The target is chloroplastic FAD synthetase 1 (RIBF1) from Arabidopsis thaliana, possibly a single domain of it: AEGLSPVAGGIVALGKFDALHIGHRELAIQAARIGTPYLLSFVGLAEVLGWKPRAPIVAKCDRKRVLSSWASYCGNIAPVEFEIEFASVRHLNPQQFVEKLSRELRVCGVVAGENYRFGYRASGDASELVRLCKDFGISAYIINSVMDKNQVSVNTEEEDSKSKERGQVSSTRVRHALAAGDVRYVTELLGRPHRVISRTRTQDLTSKRGRISLQTSSLLNLPPGNGVYKACSLIVGDKHPISCKVIVDTSNLYIETEEERFHNSDESQEFQLLGIEFG

The starting design is an 81-residue helical minibinder: SPELRDLVQEYMELAEELRKLAKETGDELLKQAAEKISEAIDLLTRAYEIDGGDWELLDLVLEAMQLLDEAKRLIEQAVKT

The site combines hydrophobic surface with several basic residues. The target's Phe42, Phe86, Val89, Phe97 and Phe118 surround the binder's Trp55, while a patch of target Leu45, Leu49 and Trp51 meets more of the binder's third helix. Target Lys16, Lys52 and Arg121 form salt bridges with binder Asp54, Glu3 and Asp59, respectively.

Every structure here is a computer prediction, and every outcome is calculated from the modelled interface rather than measured. Each mutant is built on the best design so far, the incumbent, and compared with it.

We begin with L57I/Q66E, both in the binder's third helix. Leu57 rests against the target's Leu45, and Gln66 has no lasting partner. The mutant outperforms the starting design in silico and becomes the incumbent. Ile57 still meets Leu45, while Glu66 forms a salt bridge with target Arg121. Another carboxylate beside that arginine is a plausible reason, though the two swaps cannot be credited separately.

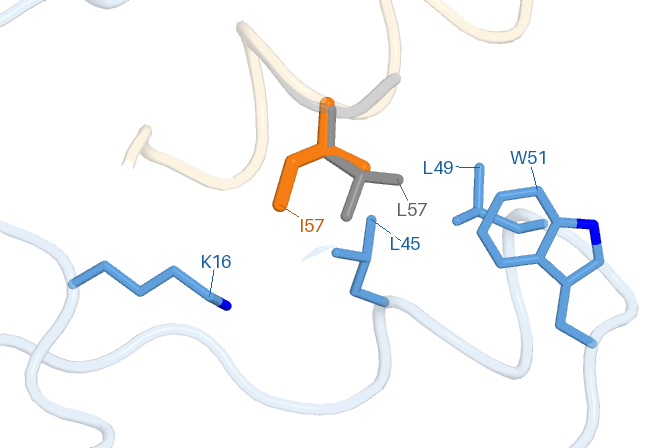
L57I near target Lys16, Leu45, Leu49 and Trp51, with the old side chain gray, the new one orange and target residues blue. Dashes in these pictures mark polar contacts in a single prediction; some don't hold up in repeat predictions, and the text doesn't count them.

I57L/L62M/E66Q reverses both swaps and also replaces Leu62, which lies against target Tyr120 and Arg121 from the same helix. This mutant comes out behind in the prediction. Leu57 keeps the contact with target Leu45, but neither Met62 nor Gln66 engages the target steadily. The likely cost is a looser hold around Arg121, in both packing and charge pairing.

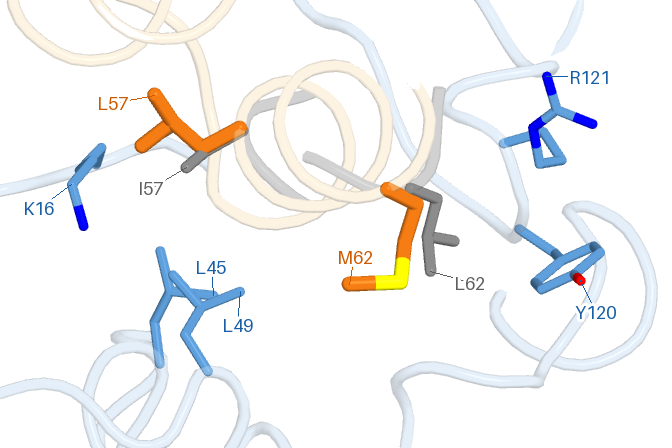
I57L and L62M with target Lys16, Leu45, Leu49, Tyr120 and Arg121.

G52W puts a large ring in the loop before the third helix, where Gly52 only grazes target Lys16. The ranking is essentially unchanged, so glycine stays. Trp52 reaches target Lys162, but binder Asp51 and Trp55 lose hydrogen bonds to the target backbone. Gains and losses may cancel.

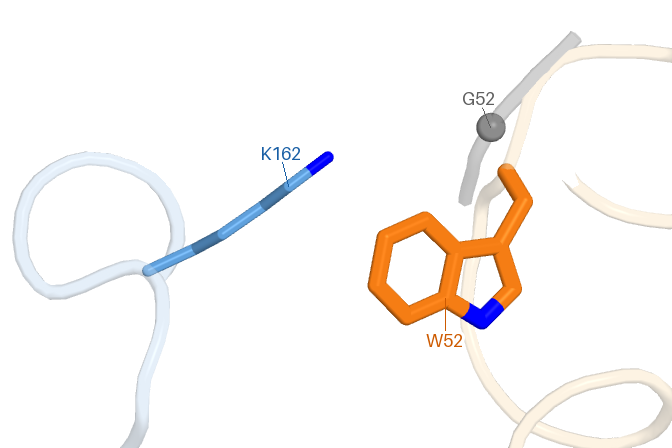
G52W beside target Lys162.

In I57L/L62F, the outgoing residues are Ile57, on target Leu45, and Leu62, on target Tyr120 and Arg121. The mutant ranks far worse and is discarded. Leu57 still touches Leu45, whereas Phe62 leaves Tyr120 and Arg121 and merely brushes target Arg90. A rigid ring may fit poorly where leucine sat, although the swap at 57 could share the blame.

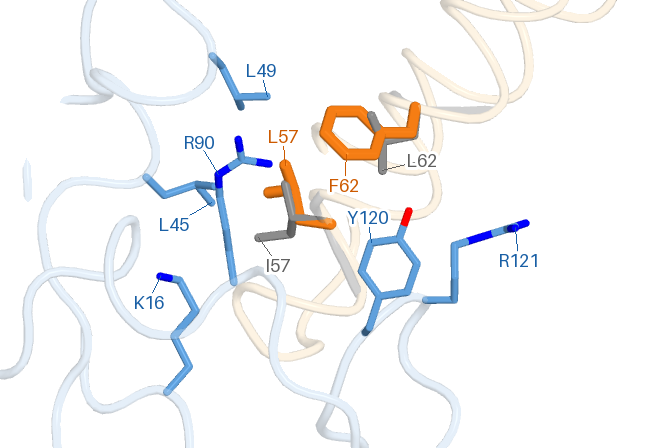
I57L and L62F with target Leu45, Arg90, Tyr120 and Arg121.

G53T adds a small polar side chain to the loop, at another glycine in faint contact with target Lys16. The swap is predicted to be harmless, with no clear gain, and is not kept. Thr53 lies against target Tyr116 and hydrogen-bonds to the backbone of Arg117. Nearby binder residues lose contacts with target Arg54, Ser170 and Thr172, which may offset this.

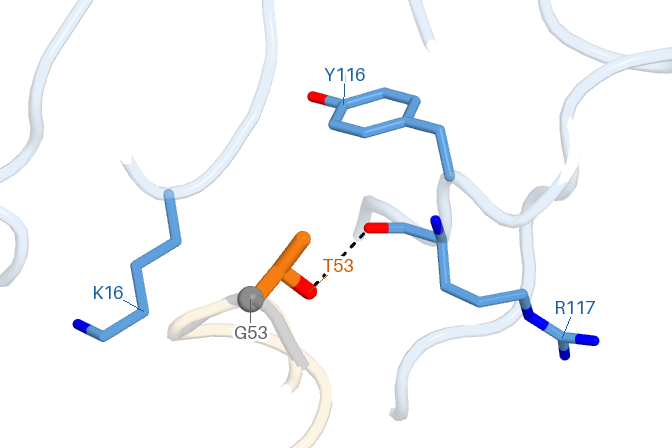
G53T with target Lys16, Tyr116 and Arg117.

I57L/L62E/E66Q in effect moves an acid along the third helix. It replaces Ile57 on target Leu45, Leu62 on Tyr120 and Arg121, and Glu66, the partner of Arg121. In silico it underperforms the incumbent. Leu57 touches target Leu45 and Leu49, and Glu62 pairs with target Arg90, while Gln66 finds no stable partner. The new salt bridge apparently does not repay what is lost around Arg121.

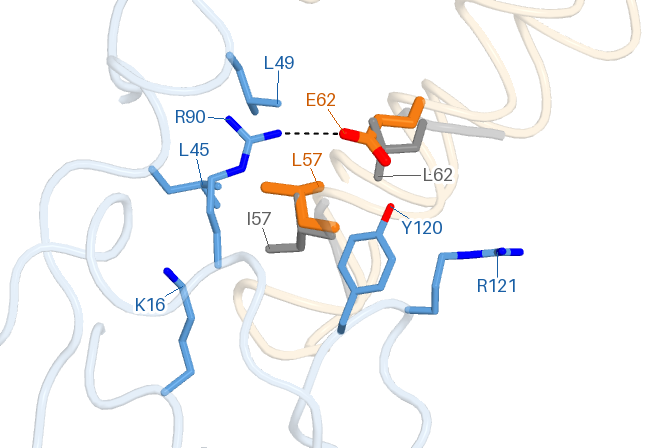
I57L and L62E with target Leu45, Leu49, Arg90, Tyr120 and Arg121.

S1K/G53T combines the loop threonine, replacing the glycine near target Lys16, with a swap at the binder's N-terminus, where Ser1 touches target Lys52. The pair comes out ahead in the prediction, and both swaps are carried forward. Lys1 lies along target Gly50 and Trp51, Thr53 repeats its contacts with Tyr116 and Arg117, and binder Leu44 also reaches Trp51. Since G53T alone makes little difference, the gain probably depends on the lysine, alone or together with threonine. Its long aliphatic stem can cover an aromatic surface as serine cannot.

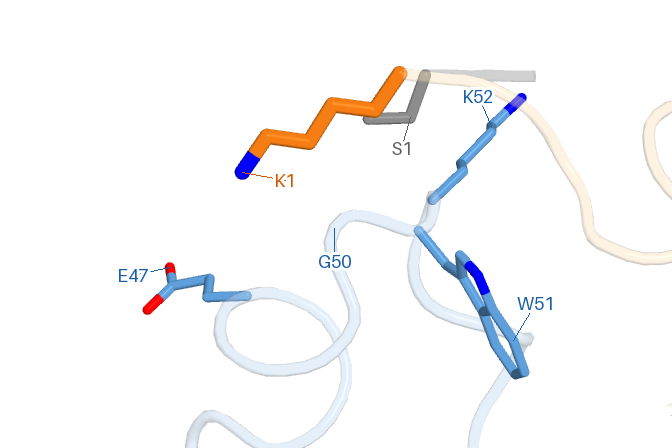
S1K with target Glu47, Gly50, Trp51 and Lys52.

K1R/D42Q exchanges that lysine on target Gly50 and Trp51, along with Asp42, a second-helix residue with no regular target contact. The mutant ranks level with the incumbent, which stays. Arg1 only skims target Gly50, Trp51 and Lys52, and Gln42 remains unengaged. Binder Asp51 regains a hydrogen bond to the backbone of target Thr172, perhaps compensating for the lighter packing.

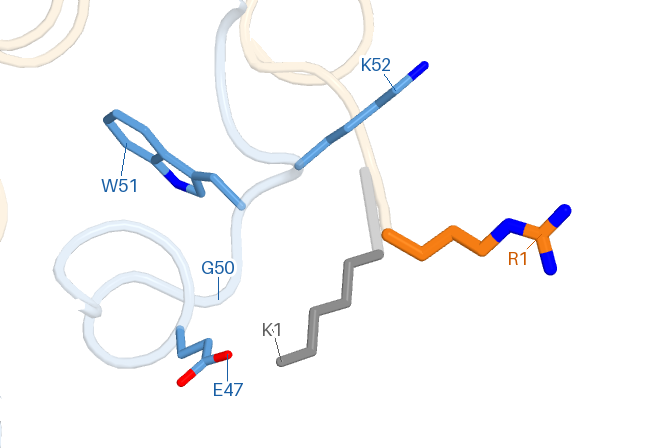
K1R with target Glu47, Gly50, Trp51 and Lys52.

L62M changes only the leucine against target Tyr120 and Arg121. The prediction is indifferent, and leucine is retained. Here Met62 keeps both contacts, so a flexible hydrophobic chain seems an adequate substitute. This hints that I57L/L62M/E66Q suffers mainly from its reversions, though the background differs.

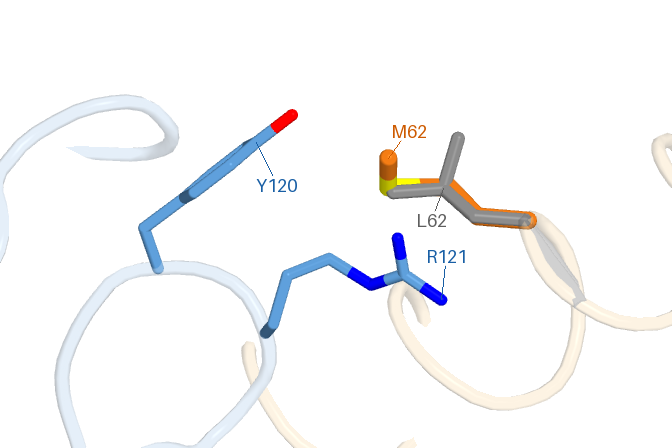
L62M with target Tyr120 and Arg121.

L58W enlarges a third-helix residue that sits against target Phe86 and Arg90. The swap is predicted to be slightly helpful, and the mutant takes over as incumbent. Trp58 holds both contacts and extends to target Val48 and Leu49, so the broad indole probably helps by spanning neighbouring hydrophobic patches. Elsewhere, binder Lys1 settles against target Ala46 and Glu47, while contacts with target Ser170 and Thr172 lapse.

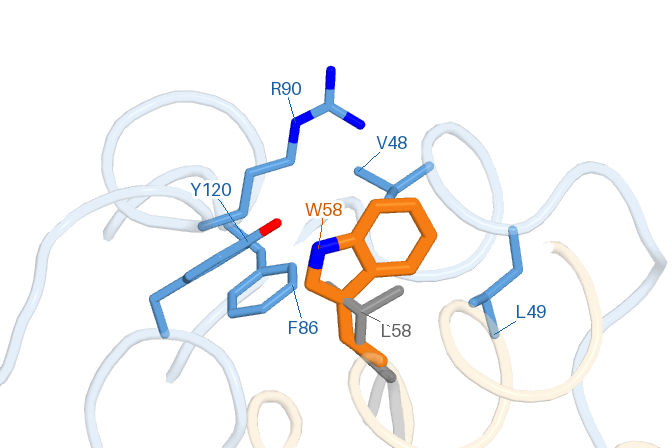
L58W with target Val48, Leu49, Phe86, Arg90 and Tyr120.

Consider next K1R/D6E/E63Q. Lys1 now touches target Ala46, Gly50 and Trp51 and forms a salt bridge with Glu47. Asp6 in the first helix has no steady partner, and Glu63 in the third scarcely reaches target Arg121. The mutant ties in silico and is set aside. Arg1 covers similar ground, with a hydrogen bond to the Ala46 backbone in place of the salt bridge, possibly an even trade. Glu6 and Gln63 remain peripheral.

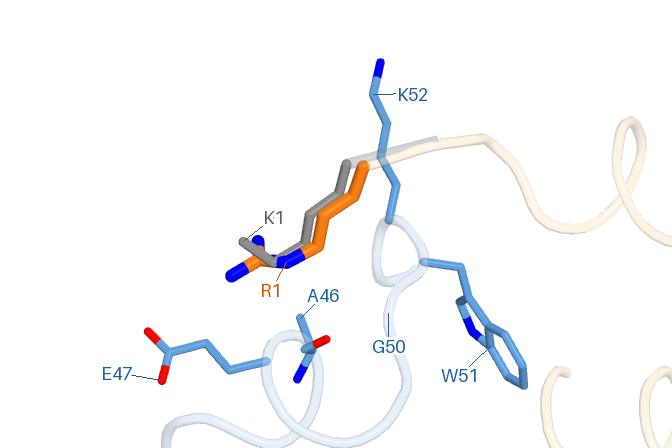
K1R with target Ala46, Glu47, Gly50, Trp51 and Lys52.

W58L/E63Q removes the indole from target Val48, Leu49, Phe86 and Arg90, and neutralizes the glutamate at the edge of Arg121. It ranks about the same, leaving the incumbent in place. Leu58 touches only Phe86, Gln63 stays marginal, and binder Lys1 loses its salt bridge. Contacts with target Ser170 and Thr172 return, which may explain why the smaller side chain costs so little.

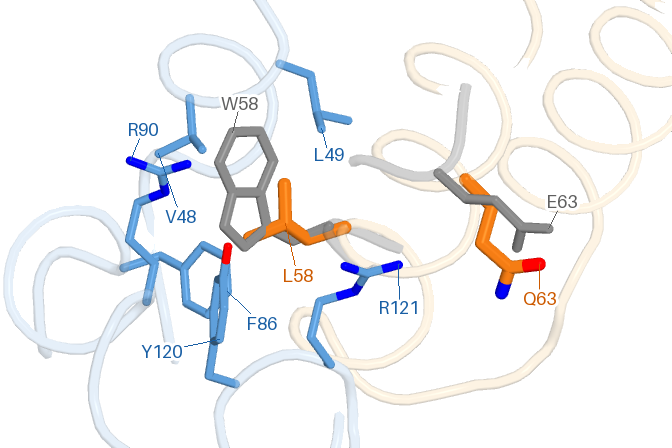
W58L and E63Q with target Val48, Leu49, Phe86, Arg90 and Arg121.

W55M alters the start of the third helix, where Trp55 contacts target Phe42, Phe86, Val89, Arg90, Phe97, Phe118, Gly119 and Tyr120. The prediction puts this mutant far behind. Met55 keeps part of that environment but no longer reaches Phe42, Phe97 or Tyr120. As a lone swap, it ties the loss to this position: a slender chain presumably cannot fill an aromatic pocket as a flat indole does.

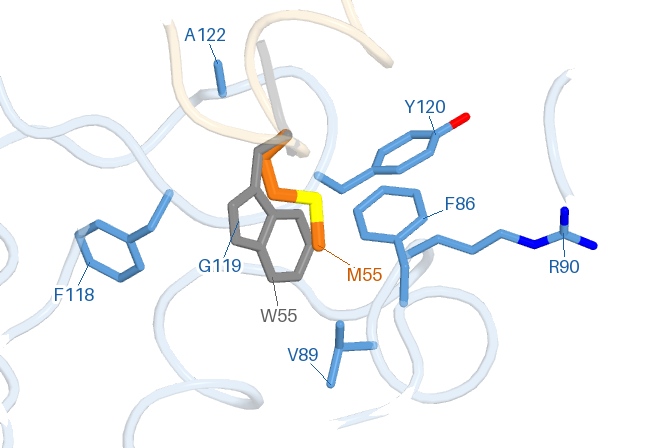
W55M with target Phe86, Val89, Arg90, Phe118, Gly119 and Tyr120.

K1R by itself replaces the lysine that pairs with target Glu47 and lies over Ala46, Gly50 and Trp51. It comes out neither ahead nor behind, and lysine stays. Arg1 contacts target Glu47, Gly50, Trp51 and Lys52 without the salt bridge, suggesting that either long, basic side chain serves and that this charge pair is dispensable.

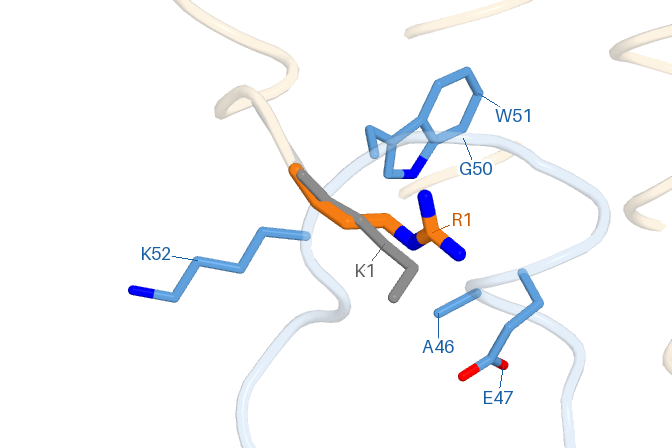
K1R beside target Ala46, Glu47, Gly50, Trp51 and Lys52.

M12K/W58L changes Met12, a first-helix residue without a persistent target contact, and Trp58, which spans target Val48, Leu49, Phe86 and Arg90. Together the swaps are predicted to be neutral, and neither is adopted. Lys12 stays out of the interface, and Leu58 again keeps only Phe86 as contacts with target Ser170 and Thr172 reappear. Any advantage of tryptophan here looks small.

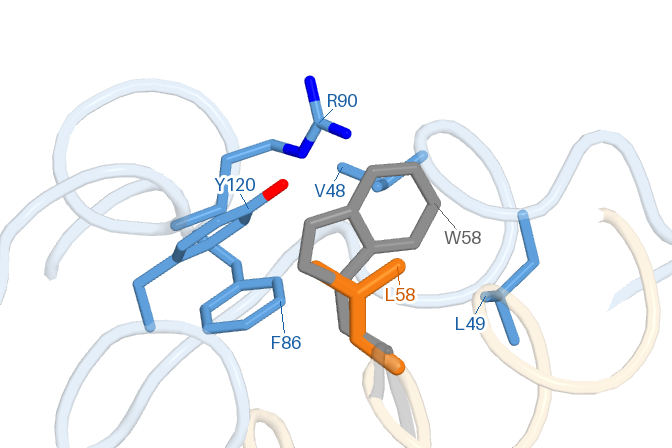
W58L with target Val48, Leu49, Phe86, Arg90 and Tyr120.

The best design overall is S1K/G53T/L57I/L58W/Q66E, which ranks far better than the start and has a confidently predicted interface: KPELRDLVQEYMELAEELRKLAKETGDELLKQAAEKISEAIDLLTRAYEIDGTDWEIWDLVLEAMELLDEAKRLIEQAVKT

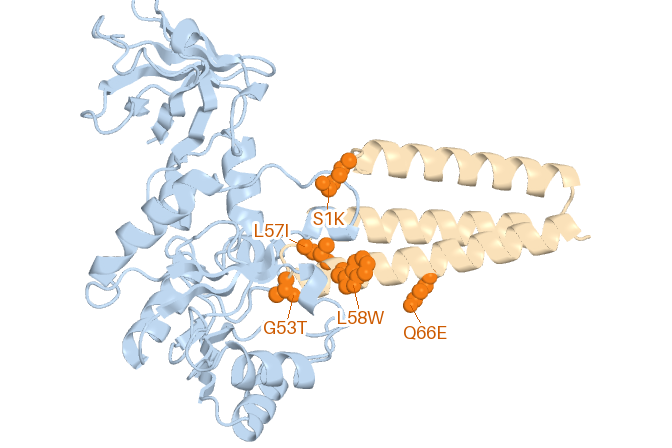
The final complex, with the target pale blue, the binder pale orange and side chains that differ from the start as orange spheres.

For this target, the predictions favor a third helix anchored by tryptophan at 55, in the pocket lined by target Phe42, Phe86, Phe97 and Phe118. Hydrophobic neighbours extend that face: binder Ile57 and Val61 cover target Leu45, Leu49 and Trp51, and position 58 takes tryptophan or leucine, with at most a slight edge for tryptophan. Position 62 suits leucine or methionine against target Tyr120 and Arg121.

Around this core, the favored design places Asp54 by target Lys16, and Asp59 and Glu66 by Arg121, though the aspartates are never varied and Glu66 is never changed apart from position 57. Lysine or arginine suits position 1, near target Trp51, and threonine is accepted at 53. Swaps at peripheral positions 6, 12, 42 and 63 show no evident benefit. The predictions argue against methionine in place of Trp55 and, from combined swaps only, against phenylalanine or glutamate at 62 and against giving up Ile57 and Glu66 together.